The starting design is a nanobody that sits against the strands and neighbouring loops of riboflavin synthase from an Actinomycetota bacterium.

Target sequence: MFTGIVEELGRVVTREGSRLRIAATTVLEDSEMGASIAVNGCCLTLVATDSSSWWEADVSAETYSRTNLGSLSPGDPVNLERPMALEVDGVAG

Starting binder: QVQLQESGGGLVQAGGSLRLSCAASGSISSSLLHTWYRQAPGKQREWVATMVKGGGTHYASSVEGRFTLSRDNAKNTVYLQMNSLKPEDTAVYYCNLWNTGSDYWGQGTQVTVSS

The predicted pose of the binder on its target:
């Protein structure tokens, strides 16, 4: 669940075809492969990361055309937000 | 604050090589991105190449295979090796060092490639 509160200001590393690489630190602290991260309010899926300094999403042509993500260039700042974590302890879920 | 000093620009004939340096006044080992941009007269600034923390590199399609980034953390310096230069590579080249919350730019160094 996204709250709309910008958590971190990241920076576009590259945008090459469907692959968008973004430099970040805070949003990567607890992110796993397949995690969702909002980029300028657009929910994207983490498909690669070094777990500390960058992550990548695979962005469809449709998503590029429907959002402002298609205008991003390397070096552009982006607003980042993680969804609220669902804390599931082994007892009470 | 980090200061960046670019060097290595100049005049070179087409097909030639230049190596640009971007020396930082402080440690660069913790920096997230080291990026080169270029700007030709009357054109918008163009992304050229980026090195991420950890050493991964990315290049604009117009320079891929001809330009190579490298880094020497002991000297706090990032390099752009430019081979097989073309007149279209003529521009002022700027280095940029970025962390979350910090955005540092050099003054630019002129590269002129004659035909």
């Amino acid at each position: 669940m996204f709250t709309g509160i910008v958590e971190e200001l990241g920076r576009v590393v590259t945008r090459e075809g469907s692959r968008l690489r973004i430099a970040a630190t805070t949003v990567l602290e607890d992110s796993e492969m397949g995690a969702s991260i909002a980029v300028n309010g657009c929910c994207l899926t983490l498909v690669a990361t070094d777990s500390s300094s960058w992550w990548e999403a695979d962005v469809s042509a449709e998503t590029y055309s429907r959002t402002n993500l298609g205008s991003l260039s390397p070096g552009d700042p982006v607003n980042l937000e993680r969804p609220m974590a669902l804390e599931v302890d082994g007892v009470a879920g | 604050q980090v200061q960046l000093q670019e060097s290595g620009g100049g005049l070179v004939q087409a097909g030639g090589s230049l190596r640009l340096s971007c020396a930082a006044s402080g440690s660069i080992s913790s920096s997230l991105l080291h990026t080169w941009y270029r700007q030709a007269p009357g054109k918008q600034r163009e992304w050229v190449a980026t090195m991420v923390k950890g050493g991964g590199t990315h290049y604009a399609s117009s320079v891929e295979g001809r330009f190579t980034l490298s880094r020497d953390n002991a000297k706090n310096t990032v390099y752009l090796q430019m081979n097989s230069l073309k007149p279209e590579d003529t521009a002022v080249y700027y280095c940029n060092l970025w962390n979350t919350g910090s955005d540092y730019w050099g003054q630019g160094t002129q590269v002129t490639v004659s035909s």

The binder's CDR1 loop lays Leu32 and Leu33 around target Ala23 to Thr25, while CDR2 meets target Val13 and Arg21. In CDR3, Trp98 and Asp103 engage target Arg11, and framework Trp47 rests on target Thr14 and Pro74. Nothing here is measured in a lab: every structure and effect comes from a model's assessment of the interface. Each step modifies the best design so far and is compared with it.

What does Leu32→Asp/Thr50→Val/Asn96→Asp do? Leu32 lies against target Ala24, Thr25 and Ser53; the other two graze target Val13 and Arg11, respectively.

Prediction: The design ranks far worse, and the model cannot place it reliably. Putting a charge where leucine packed may be costly, though the replacements are not separated.

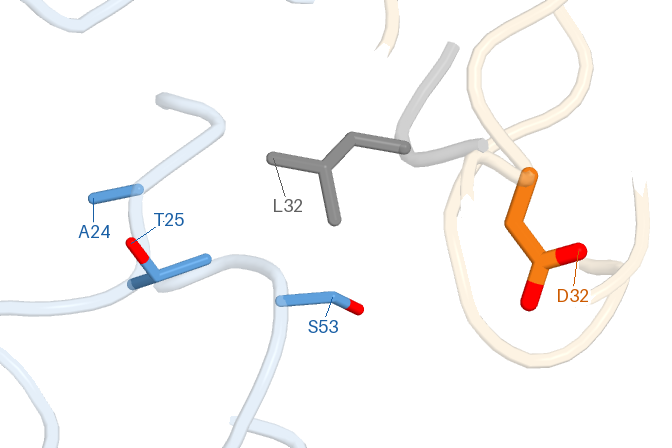
Leu32→Asp on the earlier pose, near target Ala24, Thr25 and Ser53, with the old side chain gray, the new one orange and target residues blue. Each close-up shows one of several predicted models, with close polar atoms joined by dashes; the description keeps to bonds found in a majority of the models.

How does Leu33→Ile fare, where the leucine contacts target Arg11, Val13 and Ala23?

Prediction: It is very harmful in the model, leaving no dependable pose. Isoleucine is just as hydrophobic but branches nearer the backbone, so shape probably matters here.

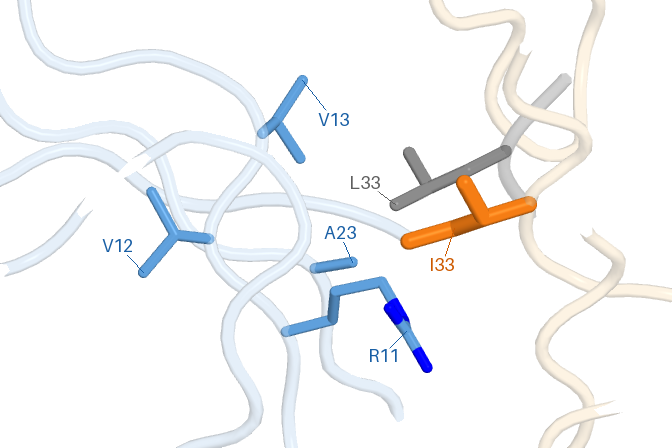
Leu33→Ile beside target Arg11, Val13 and Ala23.

What about Thr50→Ser/Thr100→Gln? Thr50 skims target Val13, and Thr100 leans on target Glu8.

Prediction: The modelled interface improves, making this the best design so far. Ser50 keeps the light contact and Gln100 hydrogen-bonds to target Thr25, although binder Leu33 leaves target Ala23. Glutamine's longer reach may contribute.

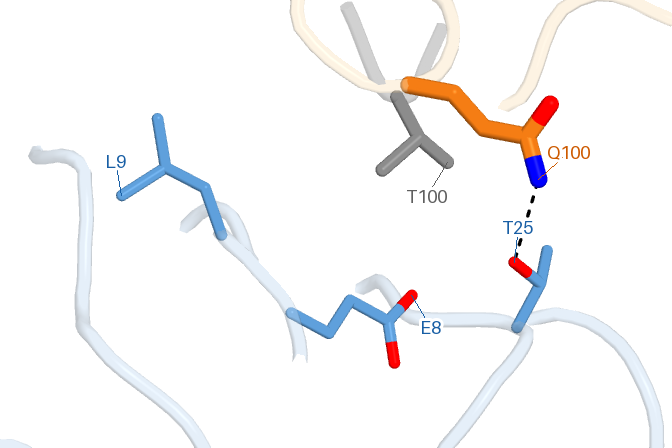
Thr100→Gln with target Glu8, Leu9 and Thr25.

What follows from His58→Phe/Gln100→Pro/Gly101→Arg? His58 touches target Val13 and Thr14 and hydrogen-bonds to Arg21, Gln100 bonds to target Thr25, and Gly101 has no regular partner.

Prediction: The step is harmless, ranking about the same, and is not kept. Phe58 rests on target Arg21 and Trp54, Pro100 brushes target Leu9, and Arg101 stays free. Gains elsewhere, including a bond from binder Asn96 to target Arg11, may offset the lost bonds.

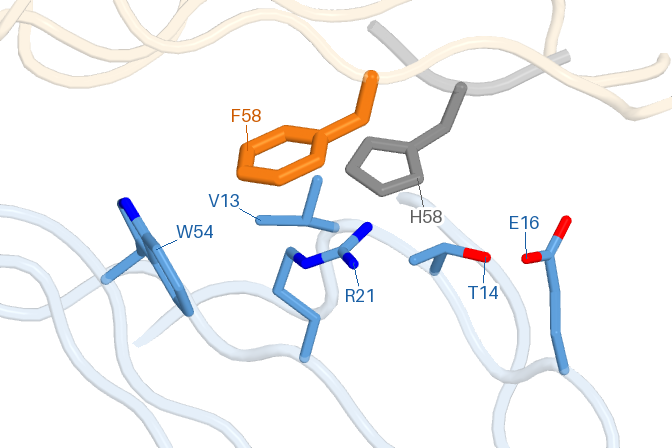
His58→Phe among target Val13, Arg21 and Trp54.

Where does Ser31→Ile/Val52→Thr/His58→Lys lead? Ser31 makes no lasting contact, Val52 sits on target Val13 and Trp54, and His58 meets target Val13, Thr14 and Arg21.

Prediction: The design ranks better, and all three replacements carry forward. Thr52 hydrogen-bonds to target Ser53 while still touching Trp54, and Ile31 finds no partner. Lys58 keeps histidine's packing and adds salt bridges to target Glu16 and Glu56, which plausibly outweigh repulsion from nearby Arg21.

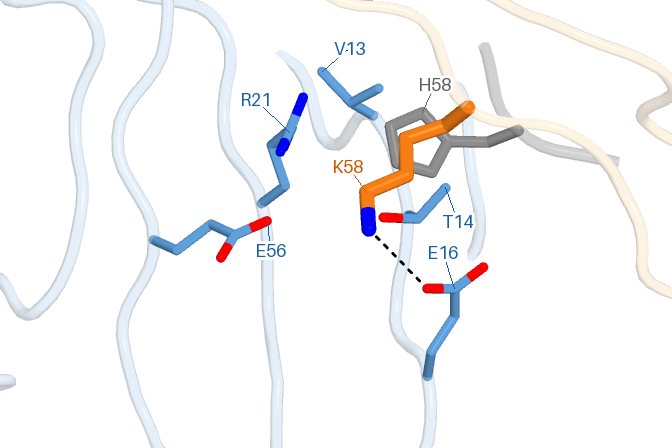
His58→Lys with target Glu16, Arg21 and Glu56.

What happens with Thr57→Tyr/Asp103→His? Thr57 just reaches target Arg21, and Asp103 forms a salt bridge with target Arg11.

Prediction: The modelled interface deteriorates sharply, with no settled pose. Losing the charge pair is a likely cause, though the tyrosine may contribute.

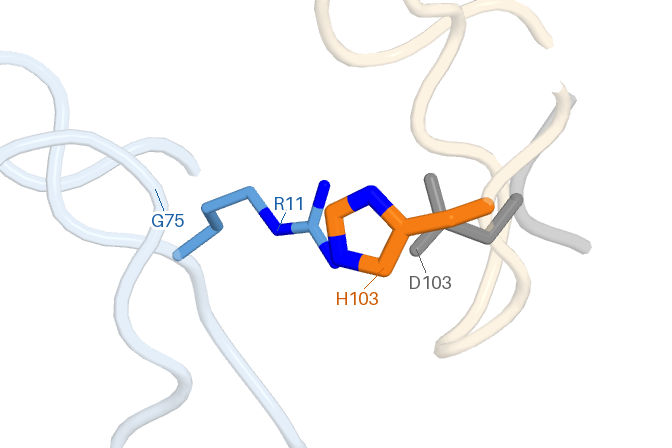
Asp103→His on the earlier pose, near target Arg11 and Gly75.

And Leu32→Thr, when the leucine now covers target Ala23, Ala24, Thr25 and Ser53?

Prediction: This variant is less likely to bind, by the model. Thr32 retains only target Thr25, and binder Asn96 and Gln100 lose hydrogen bonds. Threonine seems too short and polar to cover this patch.

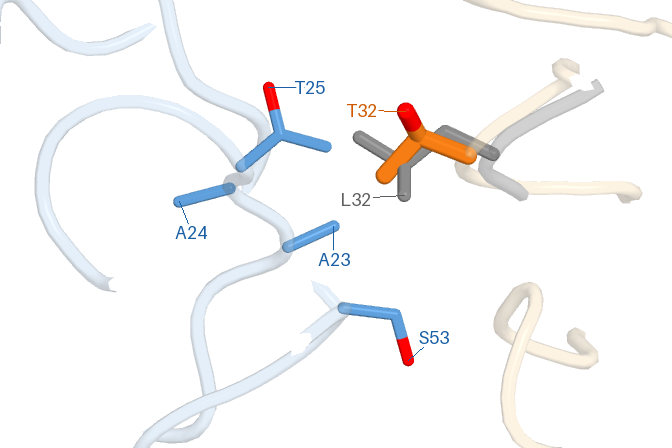
Leu32→Thr beside target Ala23, Ala24, Thr25 and Ser53.

How does Thr52→His/Gly56→Ser compare? Thr52 bonds to target Ser53 and touches Trp54, while Gly56 grazes target Arg21 and Trp54.

Prediction: It ranks far worse. Yet His52 adds packing and a hydrogen bond to target Arg21, and Ser56 bonds to target Trp54. Bonds to target Ser53 and Leu9 are lost, but the contacts do not readily explain so large a drop.

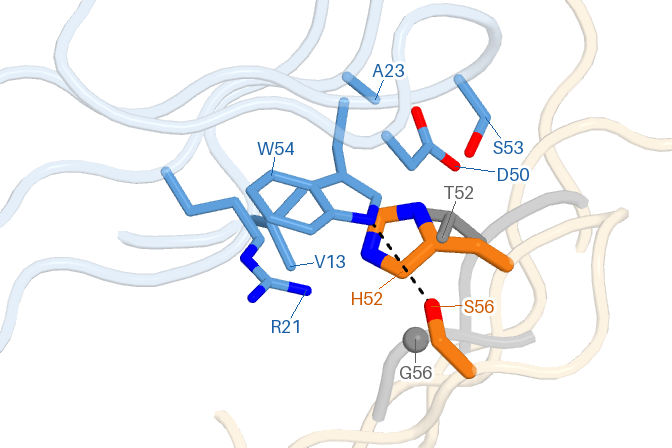
Thr52→His/Gly56→Ser with target Arg21, Ser53 and Trp54.

What comes of Leu32→Ile/Thr52→Ile/Gly56→Ala? Leu32 spans target Ala23 to Thr25, Thr52 bonds to target Ser53, and Gly56 skims target Arg21 and Trp54.

Prediction: The modelled interaction gets much weaker, and the binder's placement is uncertain. Altered branching, a missing hydroxyl or the loss of glycine's flexibility could each be responsible.

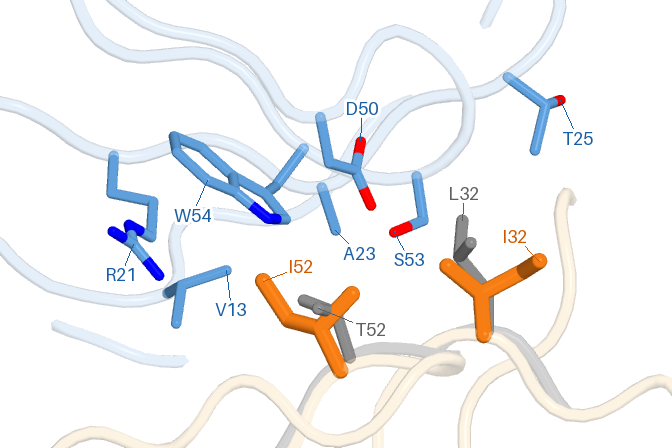
Leu32→Ile/Thr52→Ile near target Ala23, Thr25, Ser53 and Trp54.

What does Thr52→Phe do alone, at the threonine's contact with target Ser53 and Trp54?

Prediction: The ranking is about unchanged, and threonine stays. Phe52 lies across target Val13, Arg21, Ser53 and Trp54, so broader packing may compensate for the missing hydrogen bond.

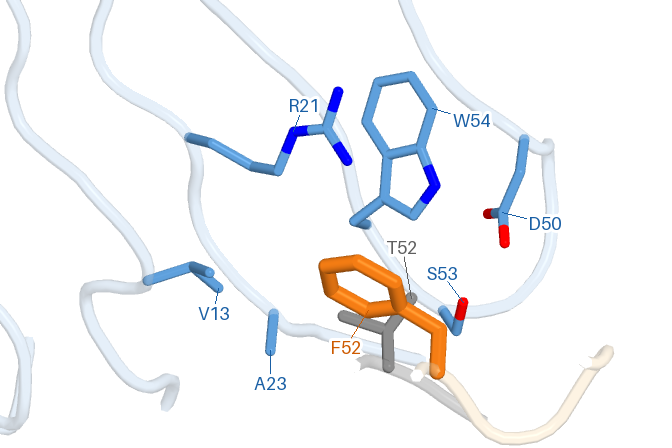
Thr52→Phe among target Val13, Arg21, Ser53 and Trp54.

How about Trp98→Asn/Gln100→Tyr? Trp98 covers target Gly10 and Arg11, and Gln100 now bonds to target Glu8, Thr25 and the Leu9 backbone.

Prediction: Binding becomes far less likely, by the model, and no convincing pose emerges. Asparagine probably cannot replace tryptophan's broad face, and tyrosine may not reproduce glutamine's bonds.

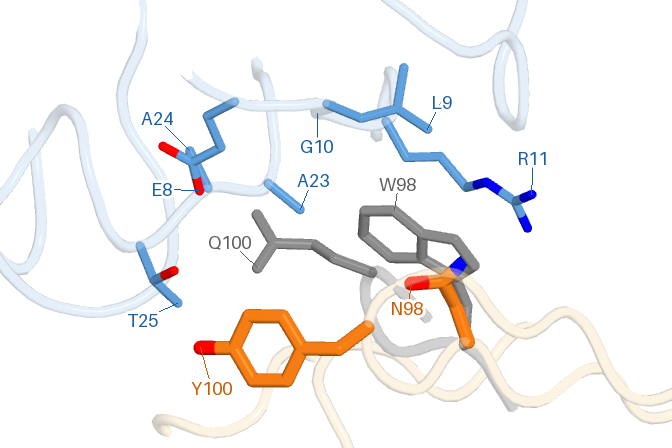
Trp98→Asn/Gln100→Tyr on the earlier pose, near target Glu8, Gly10, Arg11 and Thr25.

What is the effect of Ser50→Leu/Lys58→His/Asp103→Pro? Ser50 brushes target Val13, Lys58 pairs with target Glu16 and Glu56, and Asp103 with target Arg11.

Prediction: The design ranks far worse and has no reliable placement. Removing two salt-bridging side chains may explain this, and proline could also distort CDR3.

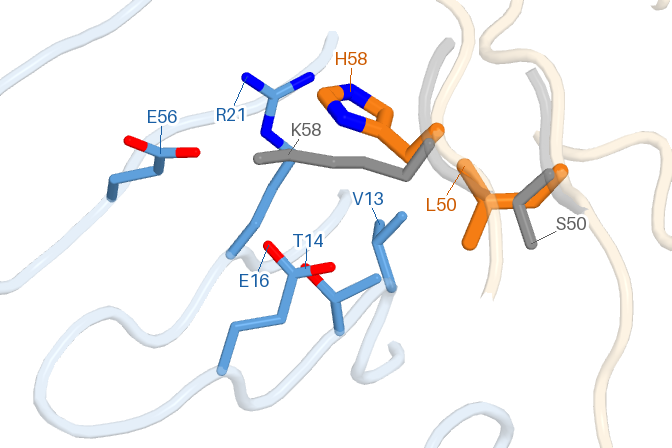
Ser50→Leu/Lys58→His on the earlier pose, near target Val13, Glu16 and Glu56.

What does Lys58→Phe/Trp98→Phe bring? Lys58 bridges to target Glu16 and Glu56, and Trp98 lies on target Gly10 and Arg11.

Prediction: The modelled interface deteriorates greatly. Phe98 keeps tryptophan's partners, while Phe58 touches target Val13, Arg21 and Trp54 without salt bridges. The lost charge is a plausible cause, but the smaller ring at 98 may matter too.

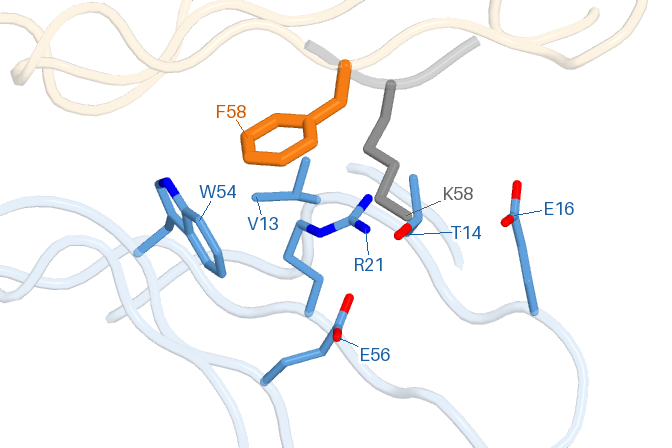
Lys58→Phe with target Glu16, Arg21, Trp54 and Glu56.

How does Leu32→Thr/Thr52→Trp/Gly56→Asp turn out? Leu32 covers target Ala23 to Thr25, Thr52 meets target Ser53 and Trp54, and Gly56 lightly touches target Arg21 and Trp54.

Prediction: The step is very harmful in the model, which finds no clear pose. Thr32 already ranks worse alone, and bulk or charge in CDR2 may add to the cost.

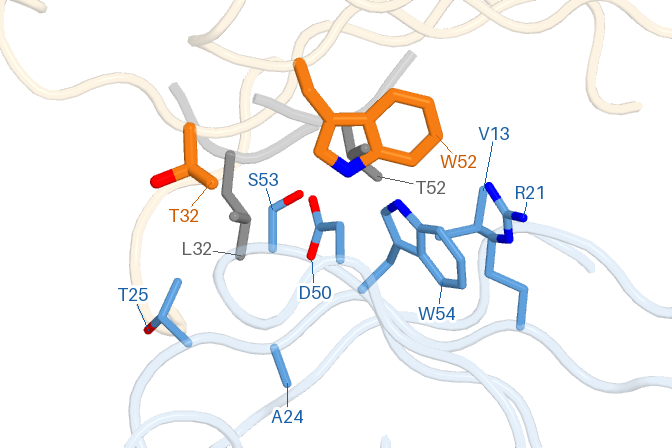
Leu32→Thr/Thr52→Trp near target Thr25, Ser53 and Trp54.

What about Thr52→Arg/Tyr59→Ser/Gln100→Tyr? Thr52 bonds to target Ser53, Tyr59 grazes target Glu16, and Gln100 bonds to target Glu8, Leu9 and Thr25.

Prediction: The modelled interaction gets far weaker, without a trustworthy pose. Arg52 might be repelled by target Arg21, and glutamine's bonds are presumably lost.

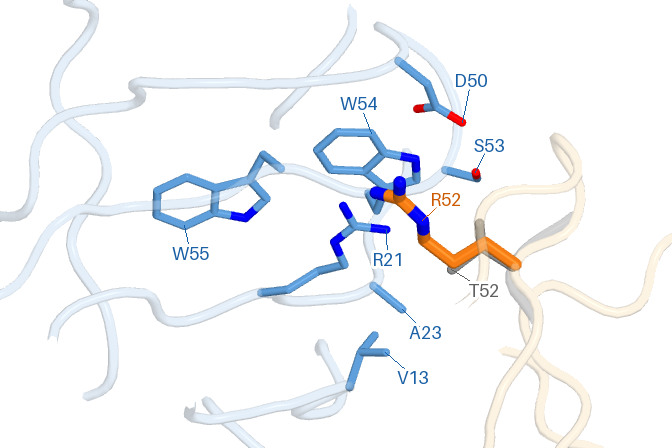
Thr52→Arg on the earlier pose, near target Arg21, Asp50, Ser53 and Trp54.

Where does Leu33→Phe/Asp103→Gln lead? Leu33 rests on target Arg11 and Val13, and Asp103 pairs with that same arginine.

Prediction: It ranks far worse, and its position is unresolved. The ring may crowd leucine's site, and neutral glutamine cannot form a salt bridge.

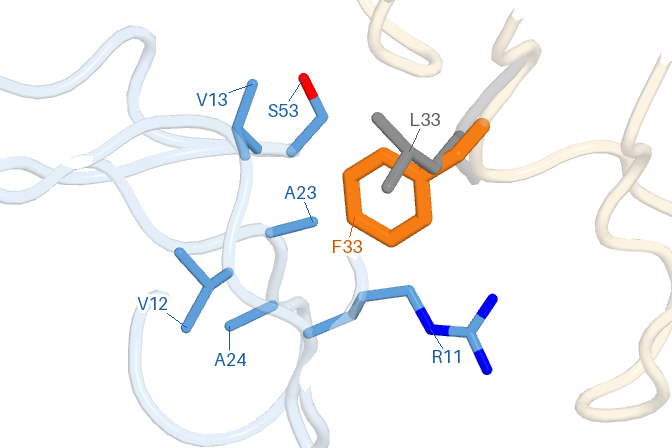
Leu33→Phe on the earlier pose, near target Arg11, Val13 and Ala23.

What if Asp103→Trp is the only replacement, at the salt bridge to target Arg11?

Prediction: The model finds binding much less likely and offers no firm pose. This isolates position 103 and suggests that a small acid suits the arginine, although lost charge and added bulk cannot be separated.

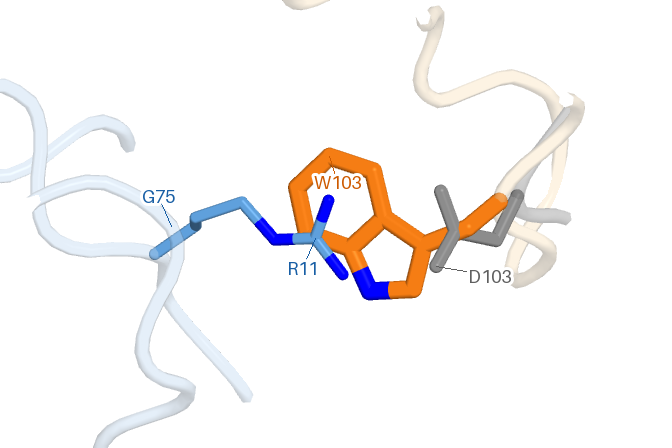
Asp103→Trp on the earlier pose, near target Arg11 and Gly75.

How does Lys58→His/Gln100→Pro fare? Lys58 pairs with target Glu16 and Glu56, and Gln100 bonds to target Glu8, Leu9 and Thr25.

Prediction: The modelled interaction gets weaker. His58 still lies against target Val13, Thr14 and Arg21 but forms no salt bridges, and Pro100 only skims glutamine's partners. The missing polar contacts probably account for the decline.

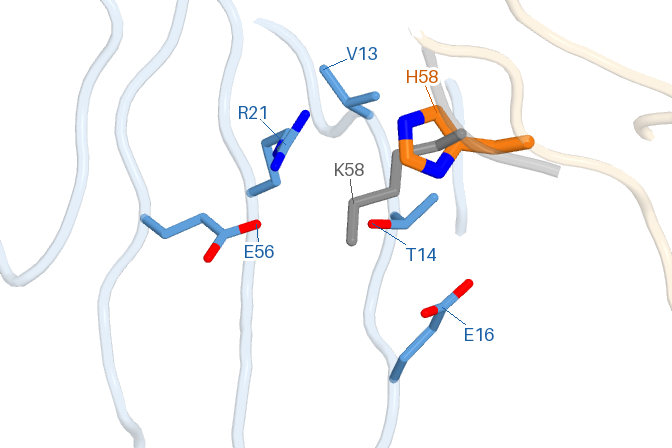
Lys58→His with target Glu16, Arg21 and Glu56.

What does Gly101→Arg do alone, where the glycine has no consistent target contact?

Prediction: The replacement is helpful in the model and is kept. Arg101 has no consistent contact either, and a few contacts disappear elsewhere, including binder Leu33's with target Val13. The contacts do not explain the gain.

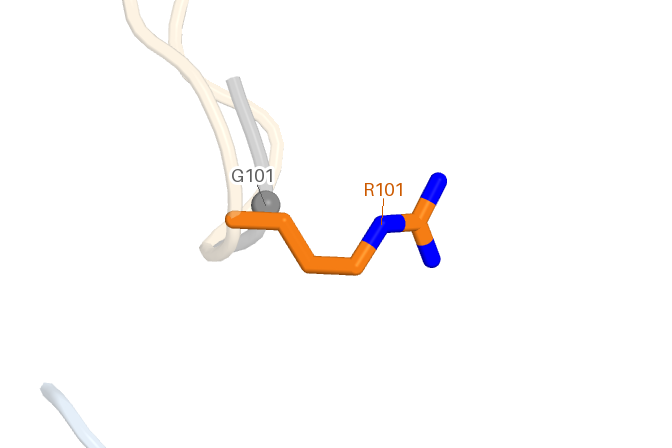
Gly101→Arg, with no target residue close enough to draw.

The overall best design carries Ser31→Ile/Thr50→Ser/Val52→Thr/His58→Lys/Thr100→Gln/Gly101→Arg. It ranks far better than the start, and its interface is confidently predicted.

Final binder: QVQLQESGGGLVQAGGSLRLSCAASGSISSILLHTWYRQAPGKQREWVASMTKGGGTKYASSVEGRFTLSRDNAKNTVYLQMNSLKPEDTAVYYCNLWNQRSDYWGQGTQVTVSS

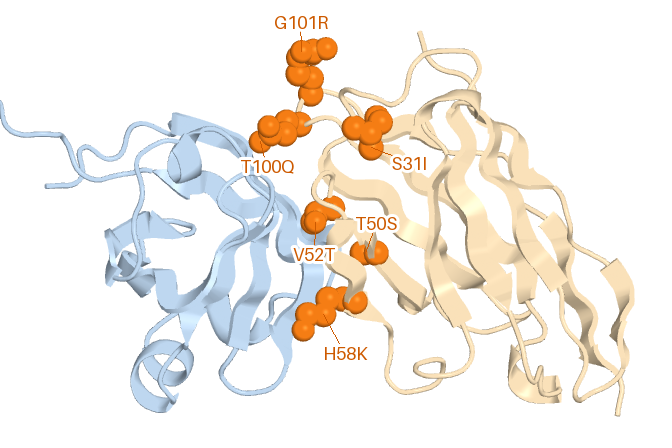
The whole final complex, with the target pale blue, the binder pale orange and side chains that differ from the start as orange spheres.

What does this target want from a binder?

The predictions favor leucines at binder positions 32 and 33 for packing, and Asp103 opposite target Arg11; single replacements support all three. They also favor a broad ring at 98, Gln100 for hydrogen bonds, and Lys58 reaching target Glu16, though this evidence comes from combined replacements. Binder position 52 accepts either threonine's hydrogen bond or phenylalanine's packing. Arg101 is favored for unclear reasons, and Trp47 supplies framework packing that no step tests.

The predictions argue against shortening Leu32, changing Leu33's shape, or removing the charges at 58 and 103. Every step that replaces binder Gly56 also ranks far worse, though always alongside a change at 52.